Biochemist: The target is a globin from Panpulmonata, with this sequence: MAEGANNISAGGVQPPSPPAPDPRLPLTPMQVFKLKKNWKGVKRRLEDTGVEMLIRLFRLEPSAQAQFKNIRHLESEDKLRMSEDLEKHAGRLMATLDDIVNNIDNVDYALSKMPTVAQQDVQFQGFTANQLALIEQPFLDAVRIILDDRYTENMDTIYRILIKFILQHLVNTTR

The starting minibinder is: MTRDELIYLLDEIEYKYKLMMKAAGSREAKLAVIAQFEEEMSRLPKSPLADKFFREVHANMMAQLQ

Computed backbone of the complex, before any changes:
């Protein structure tokens, strides 16, 4: 009784402990908080981010563009950036990523949105496992460009952890 | 301090006070948390980034008194 009153008077309000982390998630609760906050900048330009990411993927792996008949004929990045079809596909991909990020601390749910491509002969949003294996740097570059000065060194670390976690699940074929 | 260092510090402050507001069980407890936030922010060097941060987080905390 008396000790509780002394603690209040001596230290003011103390922060409670963060929630217990899920050991499957390679992000701390603080990193999850920072991720969700910083991601709001990506969310405001979600389609633009997806378009920048996919254009960078197509530079690395042209077969990824060839899979989509409505955009496979576009031979310049200017035309790709103006393509409503690319924007719509990029938007659907990014909406799935947005759902994952917003729920990343519910690991069972987040993993349910990341079906292993090779395991069930399933393409993820129209991409094969080989194409997805190349998407890490395109993702990071797109997010950095969209966020600009909000993409700090600490956020770079967090986004690298996030995309590696997602890709390890999507394209892990060690079984 | 660099801009990145300030952003890191402000994010840590925001997370701490989010947890404290969630744990506060009464209007009086929430008011005490808000007062502590005001004092902590008053000790930071003035900057446009810190001022914007204060206005946004403070408004959110005050809205939770509703």
């Amino acid at each position: 009784m008396a000790e509780g009153a002394n603690n209040i008077s001596a230290g003011g309000v103390q922060p409670p402990s963060p929630p217990a982390p899920d050991p499957r998630l390679p992000l701390t609760p603080m990193q999850v908080f920072k991720l969700k906050k910083n991601w709001k900048g990506v969310k405001r330009r979600l389609e633009d981010t997806g378009v920048e990411m996919l254009i960078r993927l197509f530079r690395l792996e042209p077969s990824a563009q060839a899979q989509f008949k409505n955009i496979r004929h576009l031979e310049s990045e200017d035309k790709l950036r103006m393509s409503e079809d690319l924007e719509k596909h990029a938007g659907r991909l990014m909406a799935t990523l947005d759902d994952i990020v917003n729920n990343i601390d519910n690991v069972d749910y987040a993993l349910s949105k990341m079906p292993t491509v090779a395991q069930q002969d399933v393409q993820f949003q129209g991409f094969t496992a080989n194409q997805l294996a190349l998407i890490e740097q395109p993702f990071l570059d797109a997010v950095r460009i969209i966020l600009d000065d909000r993409y700090t060194e600490n956020m770079d670390t967090i986004y690298r952890i996030l995309i590696k976690f997602i890709l390890q699940h999507l394209v892990n074929t060690t079984r | 301090m660099t801009r990145d260092e300030l952003i890191y510090l402000l994010d840590e402050i925001e997370y701490k006070y989010k947890l404290m507001m969630k744990a506060a069980g009464s209007r009086e407890a929430k008011l005490a948390v808000i007062a502590q936030f005001e004092e902590e922010m008053s000790r930071l060097p003035k900057s446009p980034l810190a001022d914007k941060f204060f206005r946004e987080v403070h408004a959110n905390m005050m809205a939770q008194l509703q």

Structural biologist: All the structures and binding outcomes here are computed predictions, not experimental measurements.

Biochemist: What happens when the binder takes the swaps R3→H and Y15→I together?

Structural biologist: Predicted affinity falls sharply. In the parent, meaning the best design so far, both positions lie on helix 1. R3 forms a salt bridge with target D149 and hydrogen-bonds to its backbone, while Y15 rests against target P29, M30 and F33. The variant has no reliable pose. Histidine is shorter and mostly uncharged, and isoleucine lacks the broad ring, so either swap could be responsible.

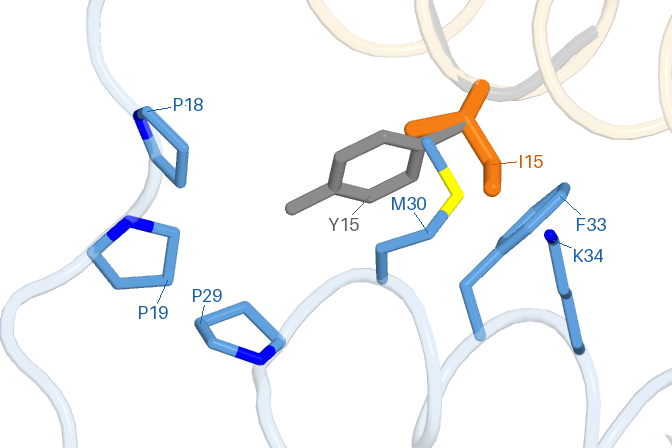
Y15→I is laid onto the parent's pose, with the old side chain gray, the new one orange and target residues, including P29, M30 and F33, blue. Here and below, any dashes link polar atoms that lie close in one sampled model; a bond that most other predictions lack is treated as absent in the text.

Biochemist: What about D4→N, also on helix 1?

Structural biologist: That variant is expected to be a weaker binder. D4 touches target T152, but the model cannot confidently place the asparagine version. The two side chains are similar in size, which suggests that the negative charge matters, though that contact doesn't show why.

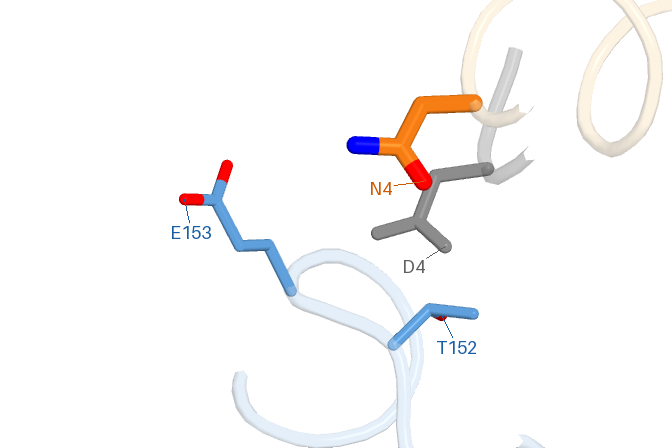
D4→N is shown beside target T152 and E153.

Biochemist: And D11→A combined with L19→M?

Structural biologist: The pair is predicted to destabilize the complex greatly. On helix 1, D11 lies against target K34 and forms a salt bridge with K37, while L19 meets target P16. No dependable pose emerges for the variant. Alanine cannot keep the salt bridge, a plausible cause, but I can't separate its effect from the methionine's.

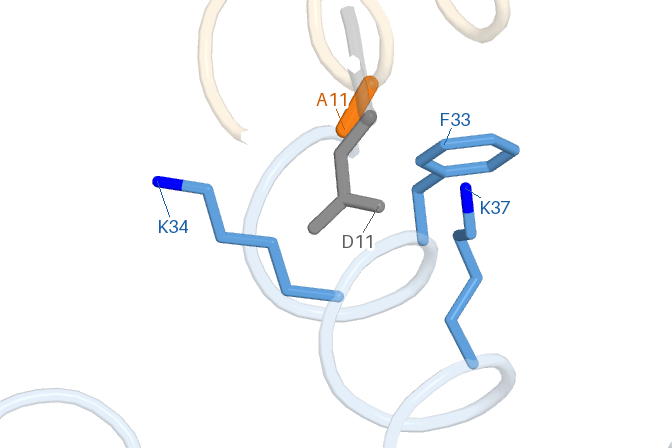
D11→A is shown with target F33, K34 and K37.

Biochemist: How does K18→L with Q36→M fare?

Structural biologist: Predicted affinity is about the same, so the parent stays. On helix 1, leucine touches target F33 as the lysine does. On helix 2, methionine gives up Q36's contact with target V13, including a backbone hydrogen bond, and binder M20 loses V13 too. Either these contacts contribute little or the leucine compensates.

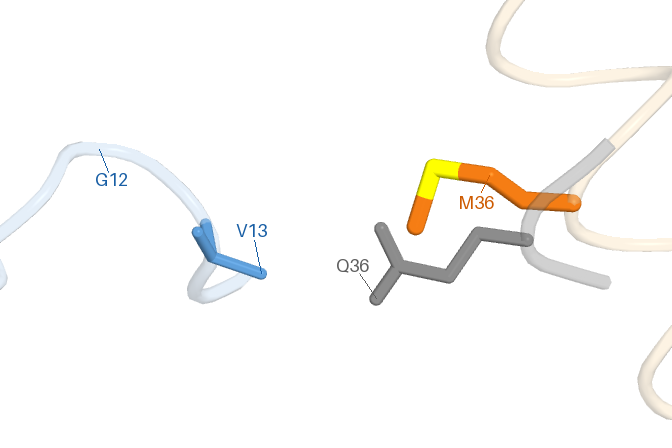
Q36→M is shown near target G12 and V13.

Biochemist: What does Y8→N do?

Structural biologist: Predicted affinity increases, and this variant becomes the parent. The tyrosine on helix 1 simply leans on target N154, whereas asparagine keeps that contact and adds a hydrogen bond. Binder E12 also gains a salt bridge to target K34. A small amide, able to donate and accept hydrogen bonds, seems to suit this polar patch better than a bulky ring.

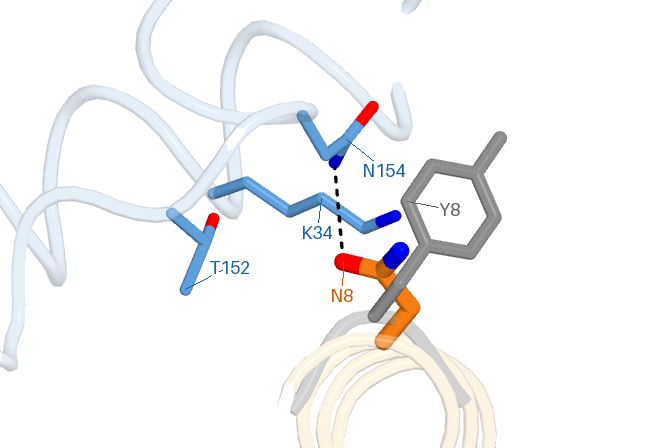
Y8→N is shown with target K34, T152 and N154.

Biochemist: How about D11→R?

Structural biologist: By the model, it is far less likely to bind. The parent's aspartate sits against target K34 and pairs with K37, while the variant has no trustworthy pose. Arginine would bring a positive charge up to two lysines, probably turning attraction into repulsion.

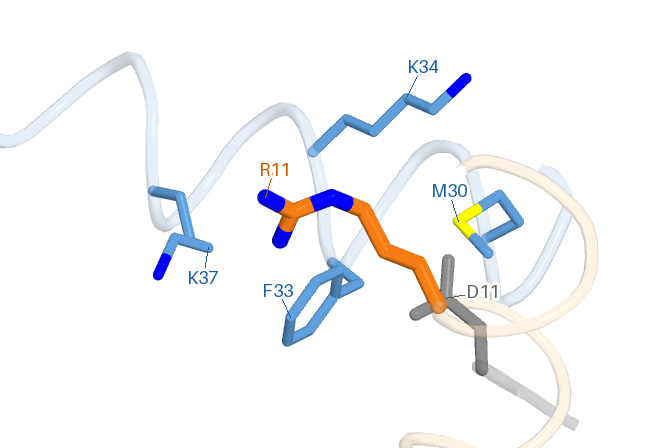
D11→R is shown with target M30, F33, K34 and K37.

Biochemist: What comes of A29→V, on helix 2?

Structural biologist: It is predicted to stabilize the complex and is carried forward. Alanine makes no lasting contact, but valine reaches N6 and I8 in the target's N-terminal loop. The extra nonpolar surface may be the reason. However, the pose also shifts and binder E12 loses its salt bridge to target K34, so the effect may not be purely local.

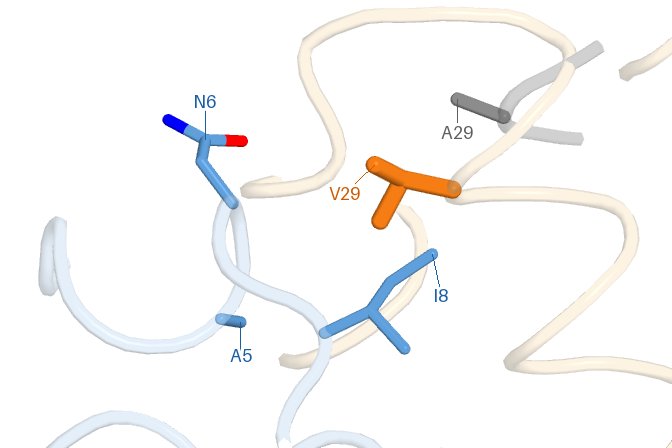
A29→V is shown beside target A5, N6 and I8.

Biochemist: And V33→L, a turn farther along?

Structural biologist: Predicted affinity decreases, so valine stays. Both side chains touch target V13, and the contacts alone don't explain the difference. The longer leucine may fit that space less comfortably.

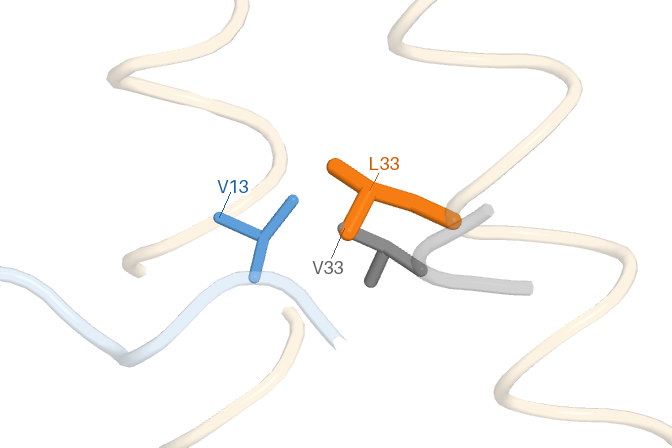
V33→L is shown against target V13.

Biochemist: Back on helix 1, what about E12→S?

Structural biologist: This one is expected to be a stronger binder, and it is the new parent. Serine keeps glutamate's contact with target M30 and adds a hydrogen bond to K34, while binder N8 settles against target N154 again. With the glutamate's salt bridge already gone, a short hydroxyl side chain may be the better partner for that lysine.

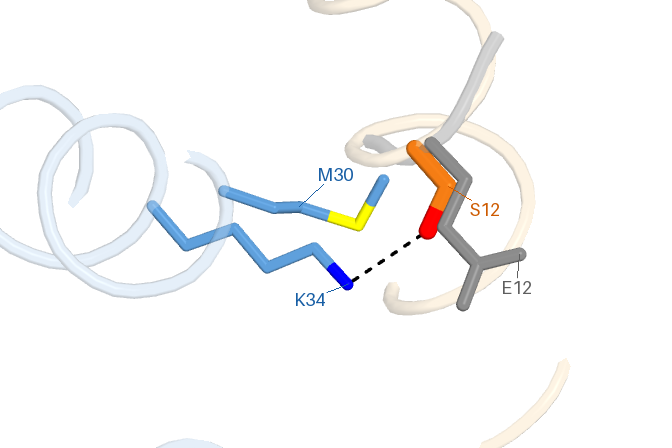
E12→S is shown with target M30 and K34.

Biochemist: What is the effect of M20→R?

Structural biologist: Predicted affinity falls steeply. Arginine still touches target V13 and P15 from helix 1, as methionine does, but binder K16 loses target P15 and binder L19 loses target P18. I infer that a long, charged side chain disturbs the way this largely nonpolar, proline-rich loop lies along the helix.

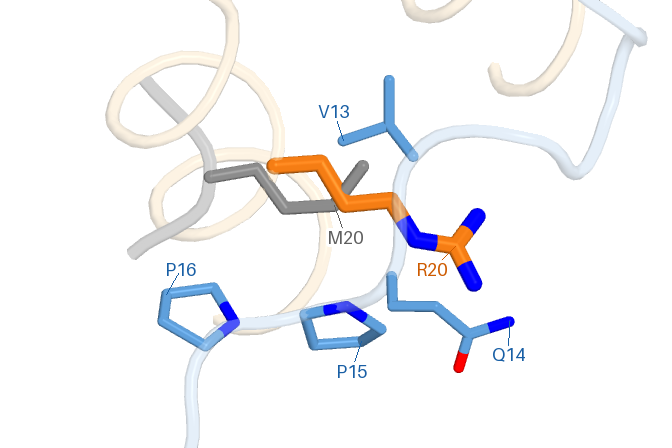
M20→R is shown with target V13, Q14, P15 and P16.

Biochemist: How do M41→V and M62→R do together?

Structural biologist: Predicted affinity rises, and both swaps join the parent. Position 41 is on helix 2 and position 62 on helix 3, and neither holds a contact with the target before or after. An effect on the binder's own fold is possible, but the contacts offer no explanation, and neither swap can be credited alone.

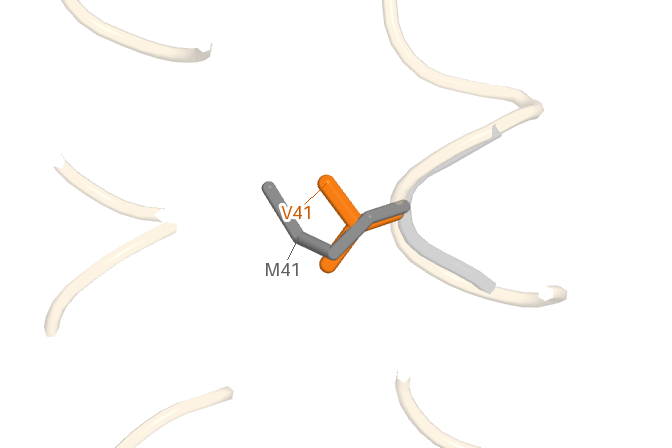
M41→V is shown, with no target residue close enough to draw.

Biochemist: What about L31→K plus M61→L?

Structural biologist: Predicted binding is essentially unchanged, and neither is kept. These positions, on helices 2 and 3, don't engage the target in either version. Elsewhere, binder M20 picks up target Q14 while binder Q36 loses target G12, with no evident net effect.

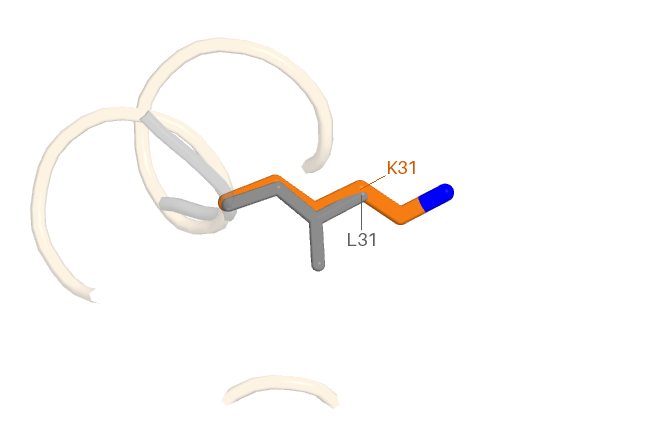
L31→K is shown, with no target residue within drawing range.

Biochemist: And if L31→K is paired with F53→S instead?

Structural biologist: The variant is about as likely to bind as the parent, by the model, so the parent stands. Position 53 on helix 3, like position 31, has no persistent contact with the target with either side chain.

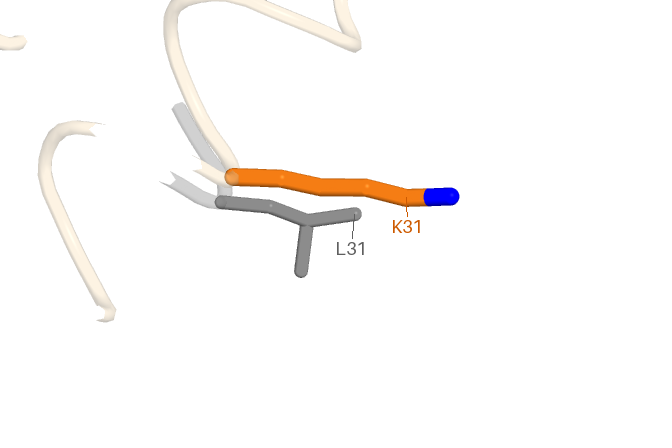
L31→K is shown without any nearby target residue.

Biochemist: What does R3→K do?

Structural biologist: The swap is predicted to destabilize the complex. Lysine preserves the salt bridge to target D149 but loses arginine's close packing and its hydrogen bond to that residue's backbone. Charge alone seems insufficient: arginine's flat, branched tip can engage side chain and backbone at once.

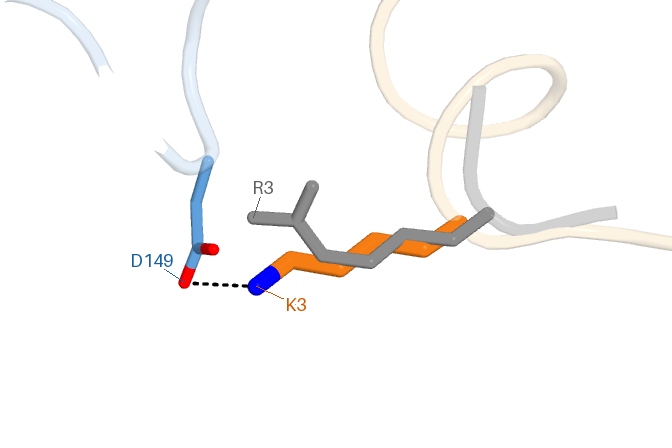
R3→K is shown beside target D149.

Biochemist: How does L19→K fare?

Structural biologist: It is expected to be a much weaker binder. Leucine spans target P16 and P18, whereas lysine touches only P16, and binder V29 also comes away from target I8. Proline rings offer nonpolar surface, which a branched hydrocarbon probably covers better than a flexible chain with a charged end.

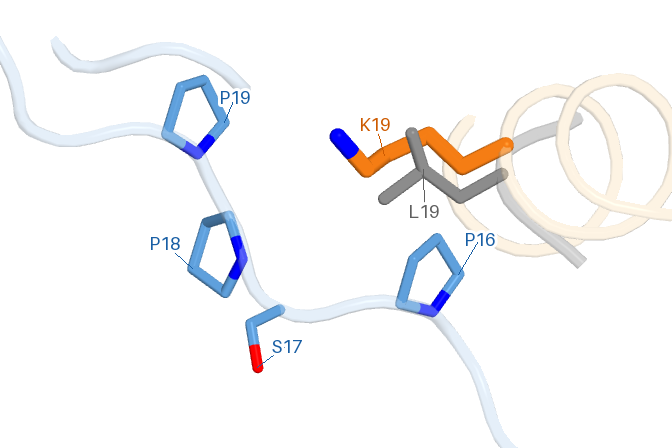
L19→K is shown with target P16, S17, P18 and P19.

Biochemist: And D11→F?

Structural biologist: Predicted affinity decreases greatly. Phenylalanine lies against both K34 and K37 of the target, but the aspartate's salt bridge to K37 is gone. Taken with the alanine and arginine variants, this suggests that the position needs a negative charge and that filling the space is no substitute.

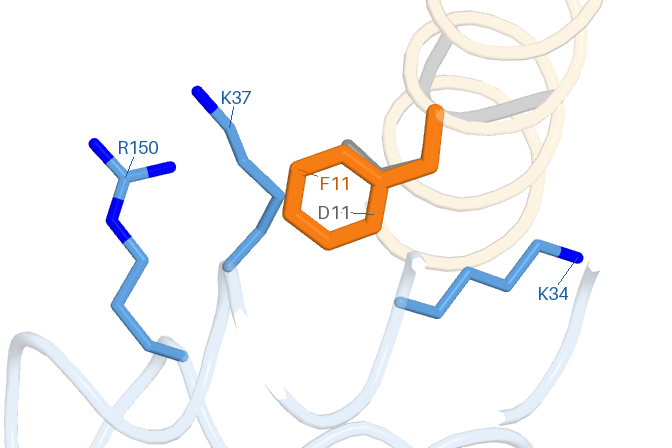
D11→F is shown with target K34, K37 and R150.

Biochemist: What happens with K22→A and L31→K?

Structural biologist: Predicted affinity holds about level, and the parent is retained. Neither position 22, on helix 1, nor position 31 keeps in contact with the target before or after. Binder A32 loses its contact with target I8, at no apparent net cost.

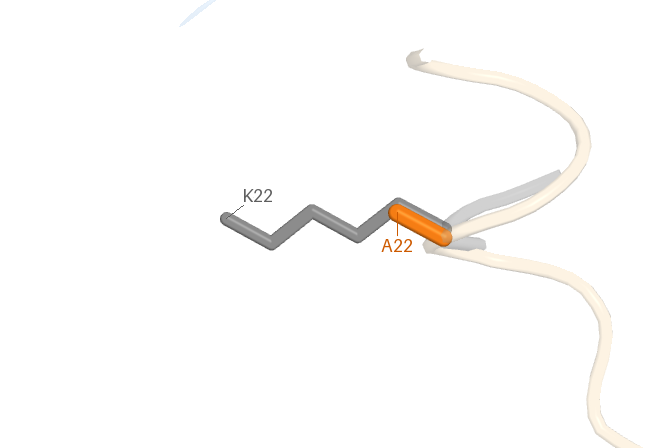
K22→A is shown, with no target residue near enough to include.

Biochemist: And K22→A with F53→S?

Structural biologist: Predicted affinity increases, and both swaps are kept. Neither site makes a stable contact in either form, and binder Q36 even loses its packing against target V13, so the contacts don't account for the gain. Each swap makes little difference alongside L31→K. They may act together, or L31→K may mask a benefit.

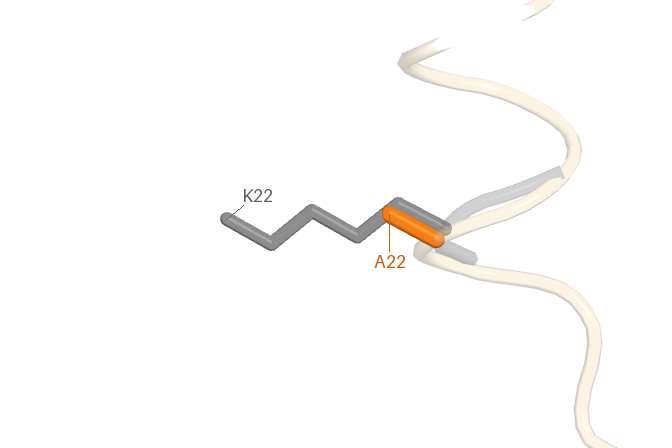
K22→A is shown, with no target residue in range.

Biochemist: Which design comes out best overall?

Structural biologist: That variant, which is expected to be a much stronger binder than the starting design and has a confidently predicted interface. It carries Y8→N, E12→S, K22→A, A29→V, M41→V, F53→S and M62→R.

Its sequence is: MTRDELINLLDSIEYKYKLMMAAAGSREVKLAVIAQFEEEVSRLPKSPLADKSFREVHANMRAQLQ

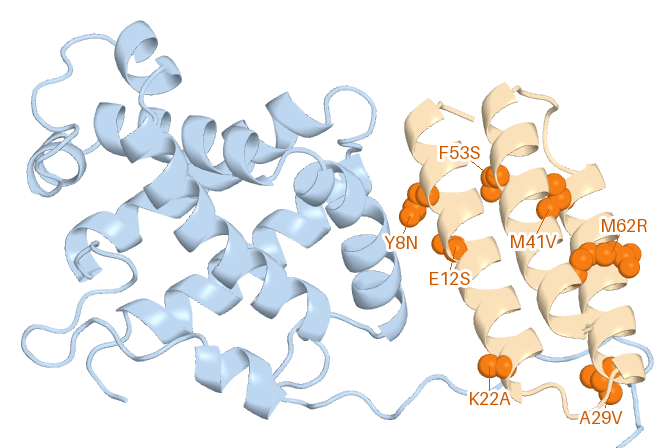
The whole final complex is shown with the target pale blue, the binder pale orange and the side chains that differ from the start as orange spheres.

Biochemist: So what does this target want from a binder?

Structural biologist: The predictions favor an interface carried mainly by helix 1, polar at one end and largely nonpolar at the other. At the polar end, they favor arginine at binder position 3 for target D149, and aspartate at 4 against target T152 and the backbone of E153. Binder D11 and E14 both pair with target K37. Small hydrogen-bonding side chains suit positions 8 and 12, where both reach target K34 and the asparagine also bonds to target N154.

Farther along, binder Y15 covers target P29, M30 and F33, though no variant tests it alone. The target's proline-rich loop appears to prefer nonpolar partners, namely binder L19 and M20, with a compact V33 on helix 2 against target V13. Valine is also favored at binder position 29, although its contacts don't persist in the final model, and some gains come from paired swaps away from the interface.

The predictions argue against removing the acid at binder position 4 or 11, putting a positive charge at 19 or 20, and assuming that similar side chains are interchangeable, as with lysine at 3 or leucine at 33.